The starting design was a 74-residue minibinder modelled against a colicin D immunity protein domain-containing protein from Intrasporangiaceae. It met the target with its first helix, the loop that follows, and its third helix. Everything said here about structures and binding was computed, with nothing measured.

Target sequence: MQVYEEMVRDALSELADEDFQRQVWTSLTPSGQSSLEECWERLFDDSGLGAALDGPTEVFGEHPDQCLRELDAALRLVPATASADDVIASDEMGLVRGLAKSTLGHLPD

Starting design: SVEELYKRLRALQTPPRYSDLSIEELRERIRRTEEILRELEEEPESELAEFVRFRSHQFIGALNRNIARKEAAQ

Predicted starting complex, target first:
């Protein structure tokens, strides 16, 4: 299965970066925008990672793959209907940032 | 109001992983988002209205990408 590793790393970096989230996810200007939803879509769906993790073969190794599955589970708990400011401030998003940072540290070079 | 349209858009974005939805569910979310865009035309222009319009088109784009992937896998 094709996994776009640079897209995965970039999305994880965005999920780990509170300052980026405060600057970009909260912006009401149309150009150059991102969001939690767009970042999540890039991380698992556009990158091919989600399909690959569901397959029979390890993607990055047993431990990093499990970290990614745990990250997806944590993302599902974030209050999706809240404002960007409330999302960023939430305990759930705090957990996501920690898991994203940890997962990045476990990915092979 | 624009605030109410934004709340409706946010509710349609749940669950967040769009690949969990069927093609029929994805198309329904597109239809409802297009309705939000039409209703938004009746609101005074504002920074929030521009934002909701932008996010609605982003959302439709993501839903269409998921439909295309699912159709290719059939």
């Amino acid at each position: 299965m094709q996994v776009y590793e640079e897209m995965v790393r970039d999305a994880l970096s965005e999920l780990a970066d509170e300052d980026f989230q405060r600057q970009v996810w909260t912006s009401l200007t149309p150009s150059g925008q991102s969001s939690l939803e767009e970042c999540w879509e890039r991380l698992f769906d556009d990158s091919g990672l989600g399909a690959a993790l569901d397959g029979p073969t390890e993607v990055f190794g047993e431990h990093p793959d499990q970290c990614l599955r745990e990250l997806d589970a944590a993302l599902r708990l974030v209050p999706a209907t809240a404002s960007a400011d409330d999302v960023i401030a939430s305990d759930e998003m705090g957990l996501v940032r920690g898991l994203a940072k940890s997962t990045l540290g476990h990915l092979p070079d | 109001s624009v605030e109410e349209l934004y709340k409706r858009l946010r509710a349609l974005q749940t669950p967040p992983r769009y690949s969990d939805l069927s093609i029929e569910e994805l198309r329904e979310r597109i239809r409802r988002t297009e309705e939000i865009l039409r209703e938004l035309e009746e609101e005074p222009e504002s920074e929030l209205a521009e934002f909701v319009r932008f996010r609605s088109h982003q959302f439709i784009g993501a839903l269409n990408r998921n439909i295309a992937r699912k159709e290719a896998a059939q």

The binder faced a largely acidic surface. From its loop, Arg17 lay against the target's Trp40 and Phe44 and formed salt bridges with Asp45 and Asp72, while Asp20 paired with the target's Arg76. On the binder's third helix, Arg65 paired with the target's Asp46, and Arg69 with Glu41 and Asp46. Earlier in that helix, Phe51 and Phe54 rested on a target loop containing Leu28, Pro30 and Gln33. All substitutions below are in the binder.

Trial 1 made Pro16Gly and Gln58Arg, and the design came out ahead in the prediction. In the binder's loop, glycine gave up most of proline's contact with the target's Trp40. On the third helix, Gln58 had simply leaned on the target's Glu38, whereas arginine formed a salt bridge with it and hydrogen-bonded to the backbone of Gln33. The added charge pair is a plausible source of the gain, though the substitutions were not tested apart. Both were carried forward.

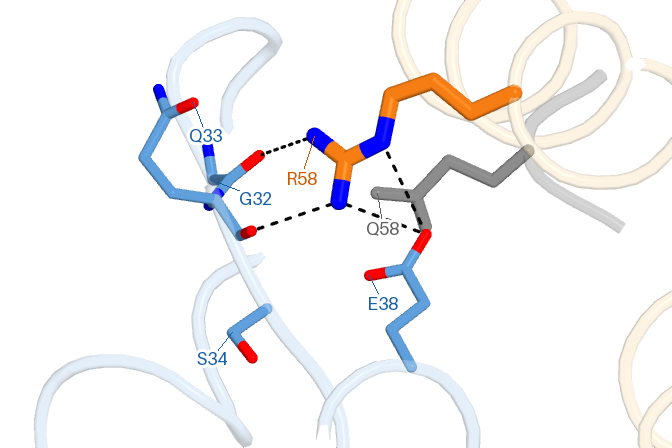
Gln58Arg beside the target's Gln33 and Glu38, with the old side chain in gray, the new one in orange and target residues in blue. These views use one predicted model apiece and draw its polar contacts as dashes; some don't hold up in repeat predictions, and the text doesn't count them.

Trial 2, Phe54Leu, was predicted to be helpful and was kept. By this stage the phenylalanine only grazed the target's Pro30, while leucine settled against both Pro30 and Gln33. The binder's Glu47, Leu48 and Phe51 also gained contacts with that loop, although Arg55 lost a hydrogen bond to the target's Ser35. The smaller side chain may have let the helix sit more snugly.

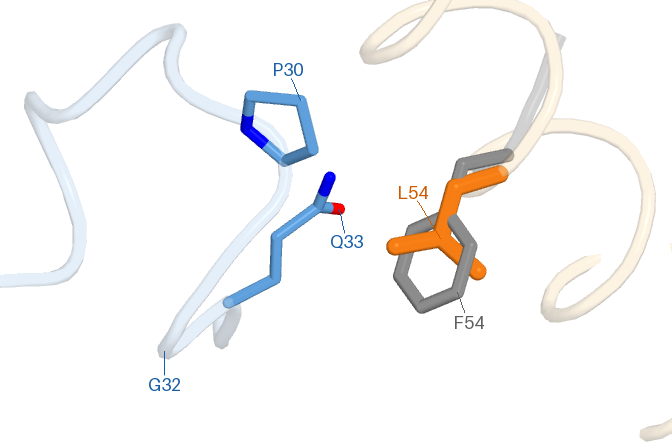
Phe54Leu next to the target's Pro30 and Gln33.

Trial 3 combined Arg55Ser and Arg65Phe, which proved far inferior by the score to the best design so far. Arg55 had hydrogen-bonded to the target's Gln33 and the backbone of Ser34 and paired with Glu38, while Arg65 had paired with Asp46. The variant could not be placed reliably on the target. Losing positive charges that faced acidic residues probably mattered, but the blame cannot be divided.

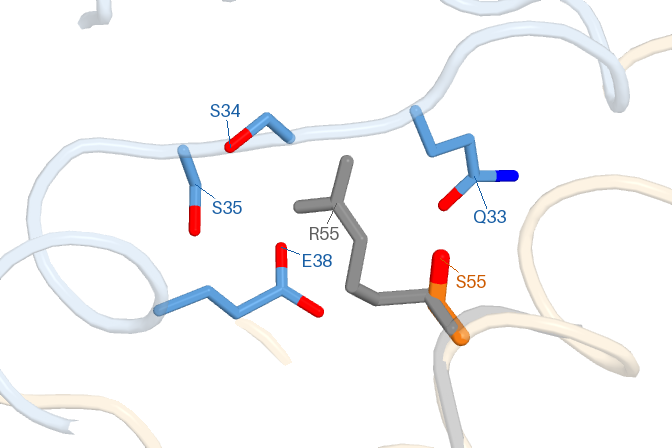
Arg55Ser overlaid on the earlier design's pose, near the target's Gln33, Ser34 and Glu38.

Trial 4, Arg69Gln, gave a much poorer predicted binder, with no dependable binding mode. The arginine had bridged the target's Glu41 and Asp46 while lying against Asp45. Glutamine can donate hydrogen bonds but is shorter and uncharged, so polarity alone was apparently insufficient at this acidic cluster.

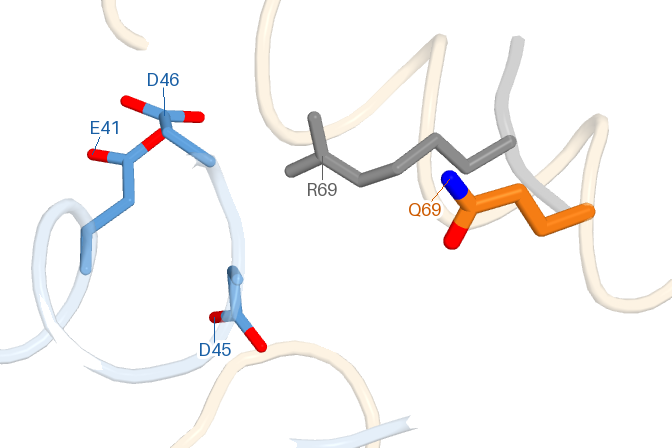
Arg69Gln with the target's Glu41, Asp45 and Asp46.

Trial 5 paired Arg55Ser with Arg58Val and was strongly disfavored by the calculation. Both arginines had formed salt bridges with the target's Glu38, which neither serine nor valine can do, and the modelled complex became uncertain. Removing Arg58 also took a positive charge away from the target's nearby Arg42, but any relief was evidently too small to compensate.

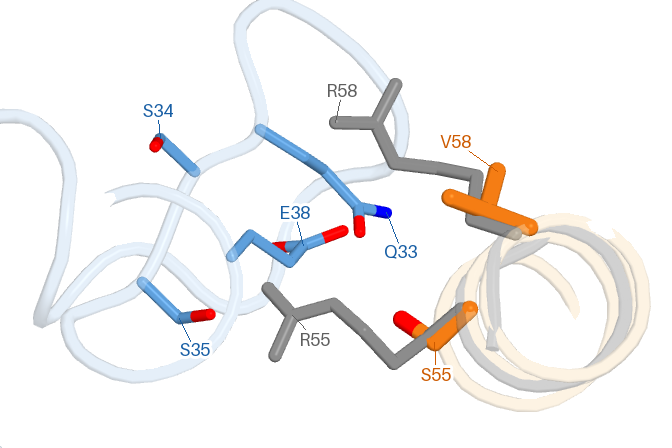
Arg58Val and Arg55Ser laid onto the earlier design's pose, by the target's Gln33, Ser35 and Glu38.

Trial 6, Glu50Gln with Phe51Met, was predicted to be harmless, scoring about level with the best design so far. Glutamine touched the target's Pro30 as glutamate had. Methionine preserved phenylalanine's contacts with Leu28, Thr29 and Gln33 and also reached Pro30. This patch seemed to need neither the negative charge nor the aromatic ring, but the pair was not adopted.

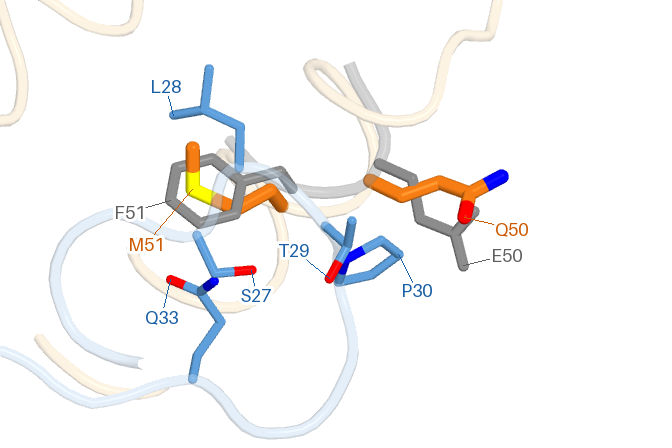
Phe51Met and Glu50Gln against the target's Leu28, Thr29, Pro30 and Gln33.

Trial 7 introduced Gln13Ala and Ala62Met, and the result was superior by the score. Loop position 13 hardly met the target's Glu37 before or after. On the third helix, Ala62 had only brushed the target's Glu41, whereas methionine stretched along Glu37, Glu38 and Glu41. Glutamates have nonpolar stems, so a flexible hydrophobic residue can fill space among them. That may explain the gain, though methionine was not tested alone. The binder's Pro15 also gained contacts with the target's Leu36 and Ala80, while its Tyr18 left Glu41. Both substitutions were carried forward.

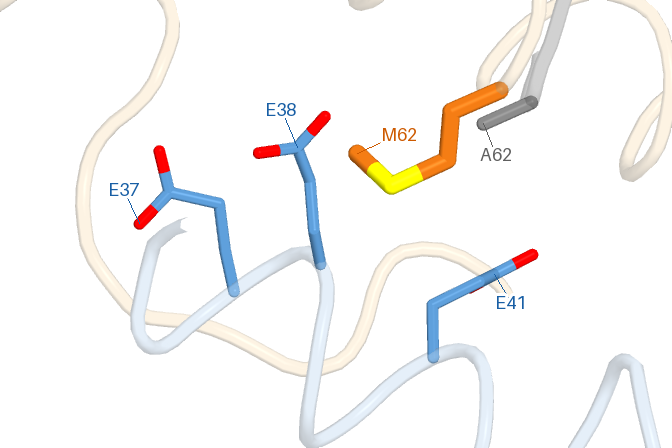
Ala62Met among the target's Glu37, Glu38 and Glu41.

Trial 8 made Phe51Tyr and Asn66Gly, and the design came out far behind in the prediction. Tyrosine stayed on the target's Leu28 but traded Thr29 and Gln33 for Ser27, and the binder's Glu47 and Glu50 came away from Pro30. Glycine lost asparagine's hydrogen bond to the target's Glu41 and, being flexible, may also have weakened the helix. Either substitution could have been responsible, and a new salt bridge from the binder's Arg65 to Glu41 did not offset the losses.

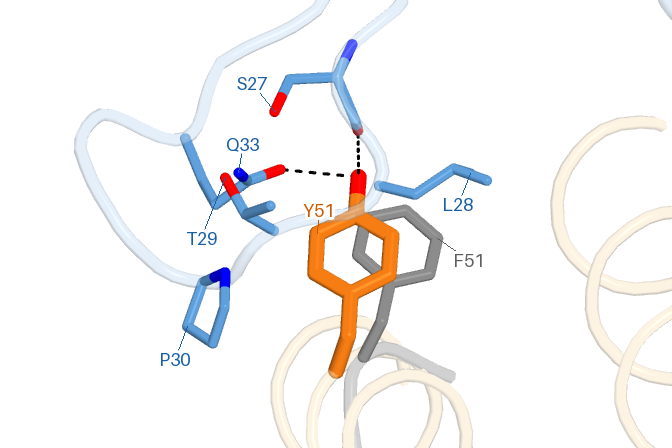
Phe51Tyr beside the target loop residues Ser27, Leu28, Thr29, Pro30 and Gln33.

Trial 9, Arg65Gln, was predicted to be very harmful. Neutral glutamine could not reproduce the salt bridge to the target's Asp46, and no trustworthy pose emerged. Here a change at position 65 was enough by itself to undo the predicted complex.

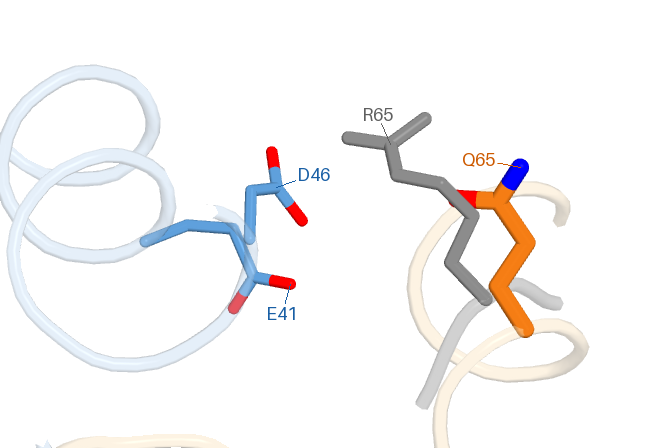
Arg65Gln near the target's Glu41 and Asp46.

Trial 10 brought together Arg17Thr and Leu54Ile, yielding a far poorer predicted binder whose position on the target was unresolved. Arg17 had offered a long stem to the target's Trp40 and Phe44 and a charged tip to Asp45 and Asp72, despite the like charge of Arg76 nearby. Threonine is too short and neutral to do the same. That seems the likelier cause, but isoleucine, which branches closer to the backbone, may also have disturbed leucine's fit against the target's Pro30.

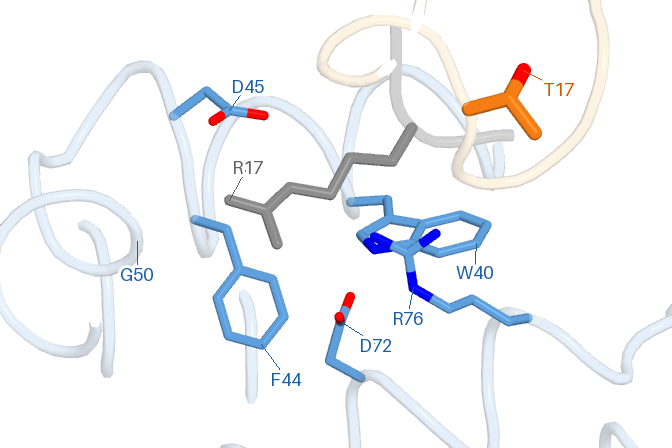
Arg17Thr superimposed on the earlier design's pose, with the target's Trp40, Phe44, Asp45, Asp72 and Arg76.

Trial 11, Arg58Asp with Arg65Met, was heavily disfavored by the calculation and left the docking uncertain. Aspartate put a negative charge where arginine had paired with the target's Glu38, presumably turning attraction into repulsion. Methionine kept a long side chain at position 65 but offered no charge to the target's Asp46.

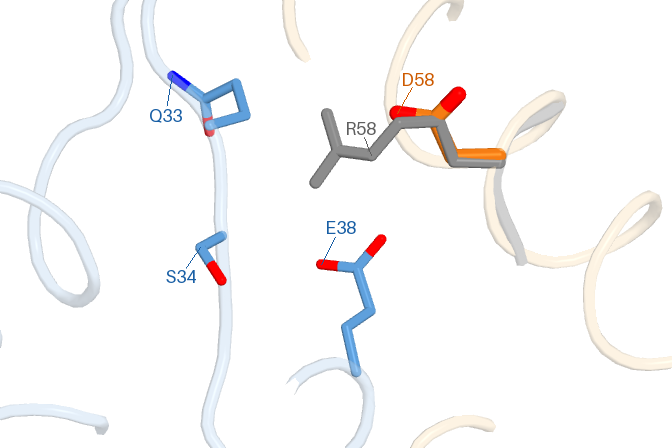
Arg58Asp laid onto the earlier design's pose, by the target's Gln33, Ser34 and Glu38.

Trial 12 made Arg10Val and Arg17His, and the variant was greatly inferior by the score, with no reliable placement. On the first helix, Arg10 had hydrogen-bonded to the backbone of the target's Ala82, which valine's side chain cannot do. Histidine, shorter than arginine and mostly neutral, was unlikely to sustain the salt bridges to the target's Asp45 and Asp72. Their separate costs are unknown.

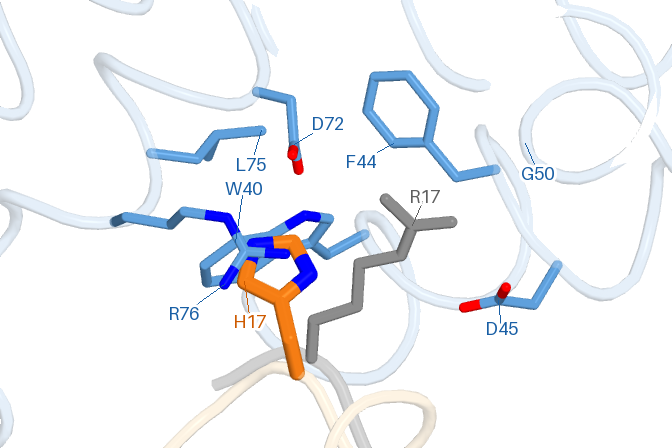
Arg17His overlaid on the earlier design's pose, among the target's Trp40, Phe44, Asp45 and Asp72.

Trial 13, Arg65Lys with Arg69Ile, fell far behind in the prediction and produced no convincing complex. Isoleucine removed the charge that had engaged the target's Glu41 and Asp46. Lysine retained a charge for Asp46, though with less reach and fewer hydrogen-bond donors than arginine. Since changing Arg69 alone had already been costly, this says little about lysine itself.

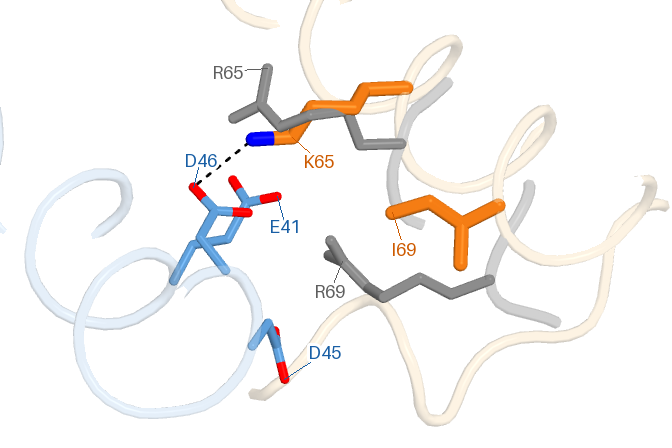
Arg65Lys and Arg69Ile with the target's Glu41, Asp45 and Asp46.

Trial 14, Leu54Tyr, was predicted to be harmful. Leucine was by now touching only the target's Pro30, and tyrosine reached Gln33 as well. However, the binder's Glu47 and Glu50 lost Pro30, and its Leu48 lost Leu28. Together with the earlier gain from replacing phenylalanine, this suggests that a large ring here holds neighboring residues away from the target loop.

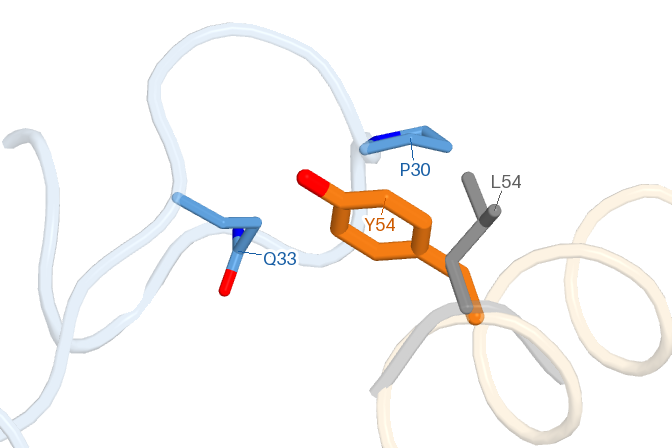
Leu54Tyr against the target's Pro30 and Gln33.

Trial 15 combined Pro15Lys and Ser19Glu, which the calculation disfavored by a wide margin, finding no credible pose. Pro15 had nestled against the target's Leu36 and Ala80 and probably stiffened the binder's loop, roles poorly suited to a flexible, charged lysine. Ser19 had hydrogen-bonded to the target's Asp45, which glutamate would tend to repel. Either change might account for the result.

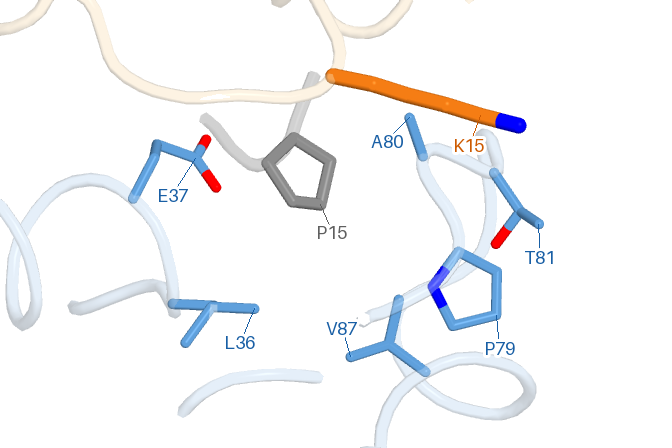
Pro15Lys superimposed on the earlier design's pose, near the target's Leu36 and Ala80.

Trial 16, Arg65His, made a much poorer predicted binder that could not be positioned with confidence. Like glutamine, histidine probably lacked the reach and steady positive charge to replace arginine's salt bridge with the target's Asp46.

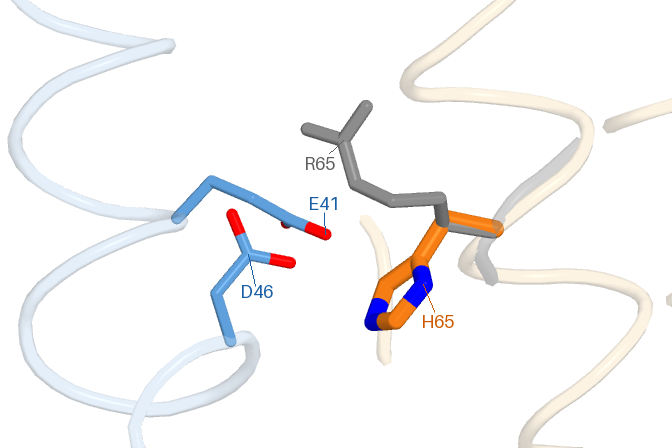
Arg65His laid onto the earlier design's pose, with the target's Glu41 and Asp46.

The best design overall came from trial 7 and carried Gln13Ala, Pro16Gly, Phe54Leu, Gln58Arg and Ala62Met. It was far superior to the start by the score, and its interface was predicted with confidence.

Final design: SVEELYKRLRALATPGRYSDLSIEELRERIRRTEEILRELEEEPESELAEFVRLRSHRFIGMLNRNIARKEAAQ

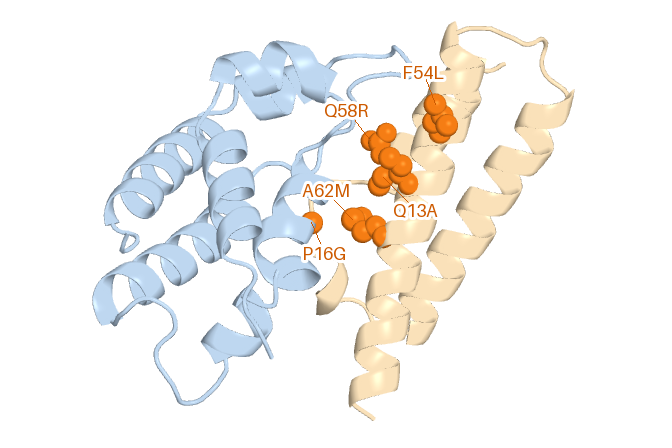
The whole final complex, with the target in pale blue, the binder in pale orange and side chains that differ from the start as orange spheres.

Against this target, the predictions favor arginines facing the acidic surface. The clearest cases are binder positions 65 and 69, opposite the target's Asp46 and Glu41, where single substitutions were very costly. Arginine also appears preferred at 17 (Trp40, Phe44, Asp45 and Asp72), at 55 and 58 (Glu37 and Glu38) and at 10 (the Ala82 backbone), although these were only changed in pairs.

Around those charges, the predictions favor well-fitted nonpolar residues in the binder: leucine at 54 and phenylalanine or methionine at 51 against the target's Leu28 to Gln33 loop, and probably methionine at 62 and proline at 15. The hydrogen bonds from the binder's Ser19 and Asn66 look worth preserving. The calculations argue against neutral replacements for the interface arginines, aromatic bulk at 54 and, less certainly, acidic residues at 19 or 58, where they would face the target's own carboxylates.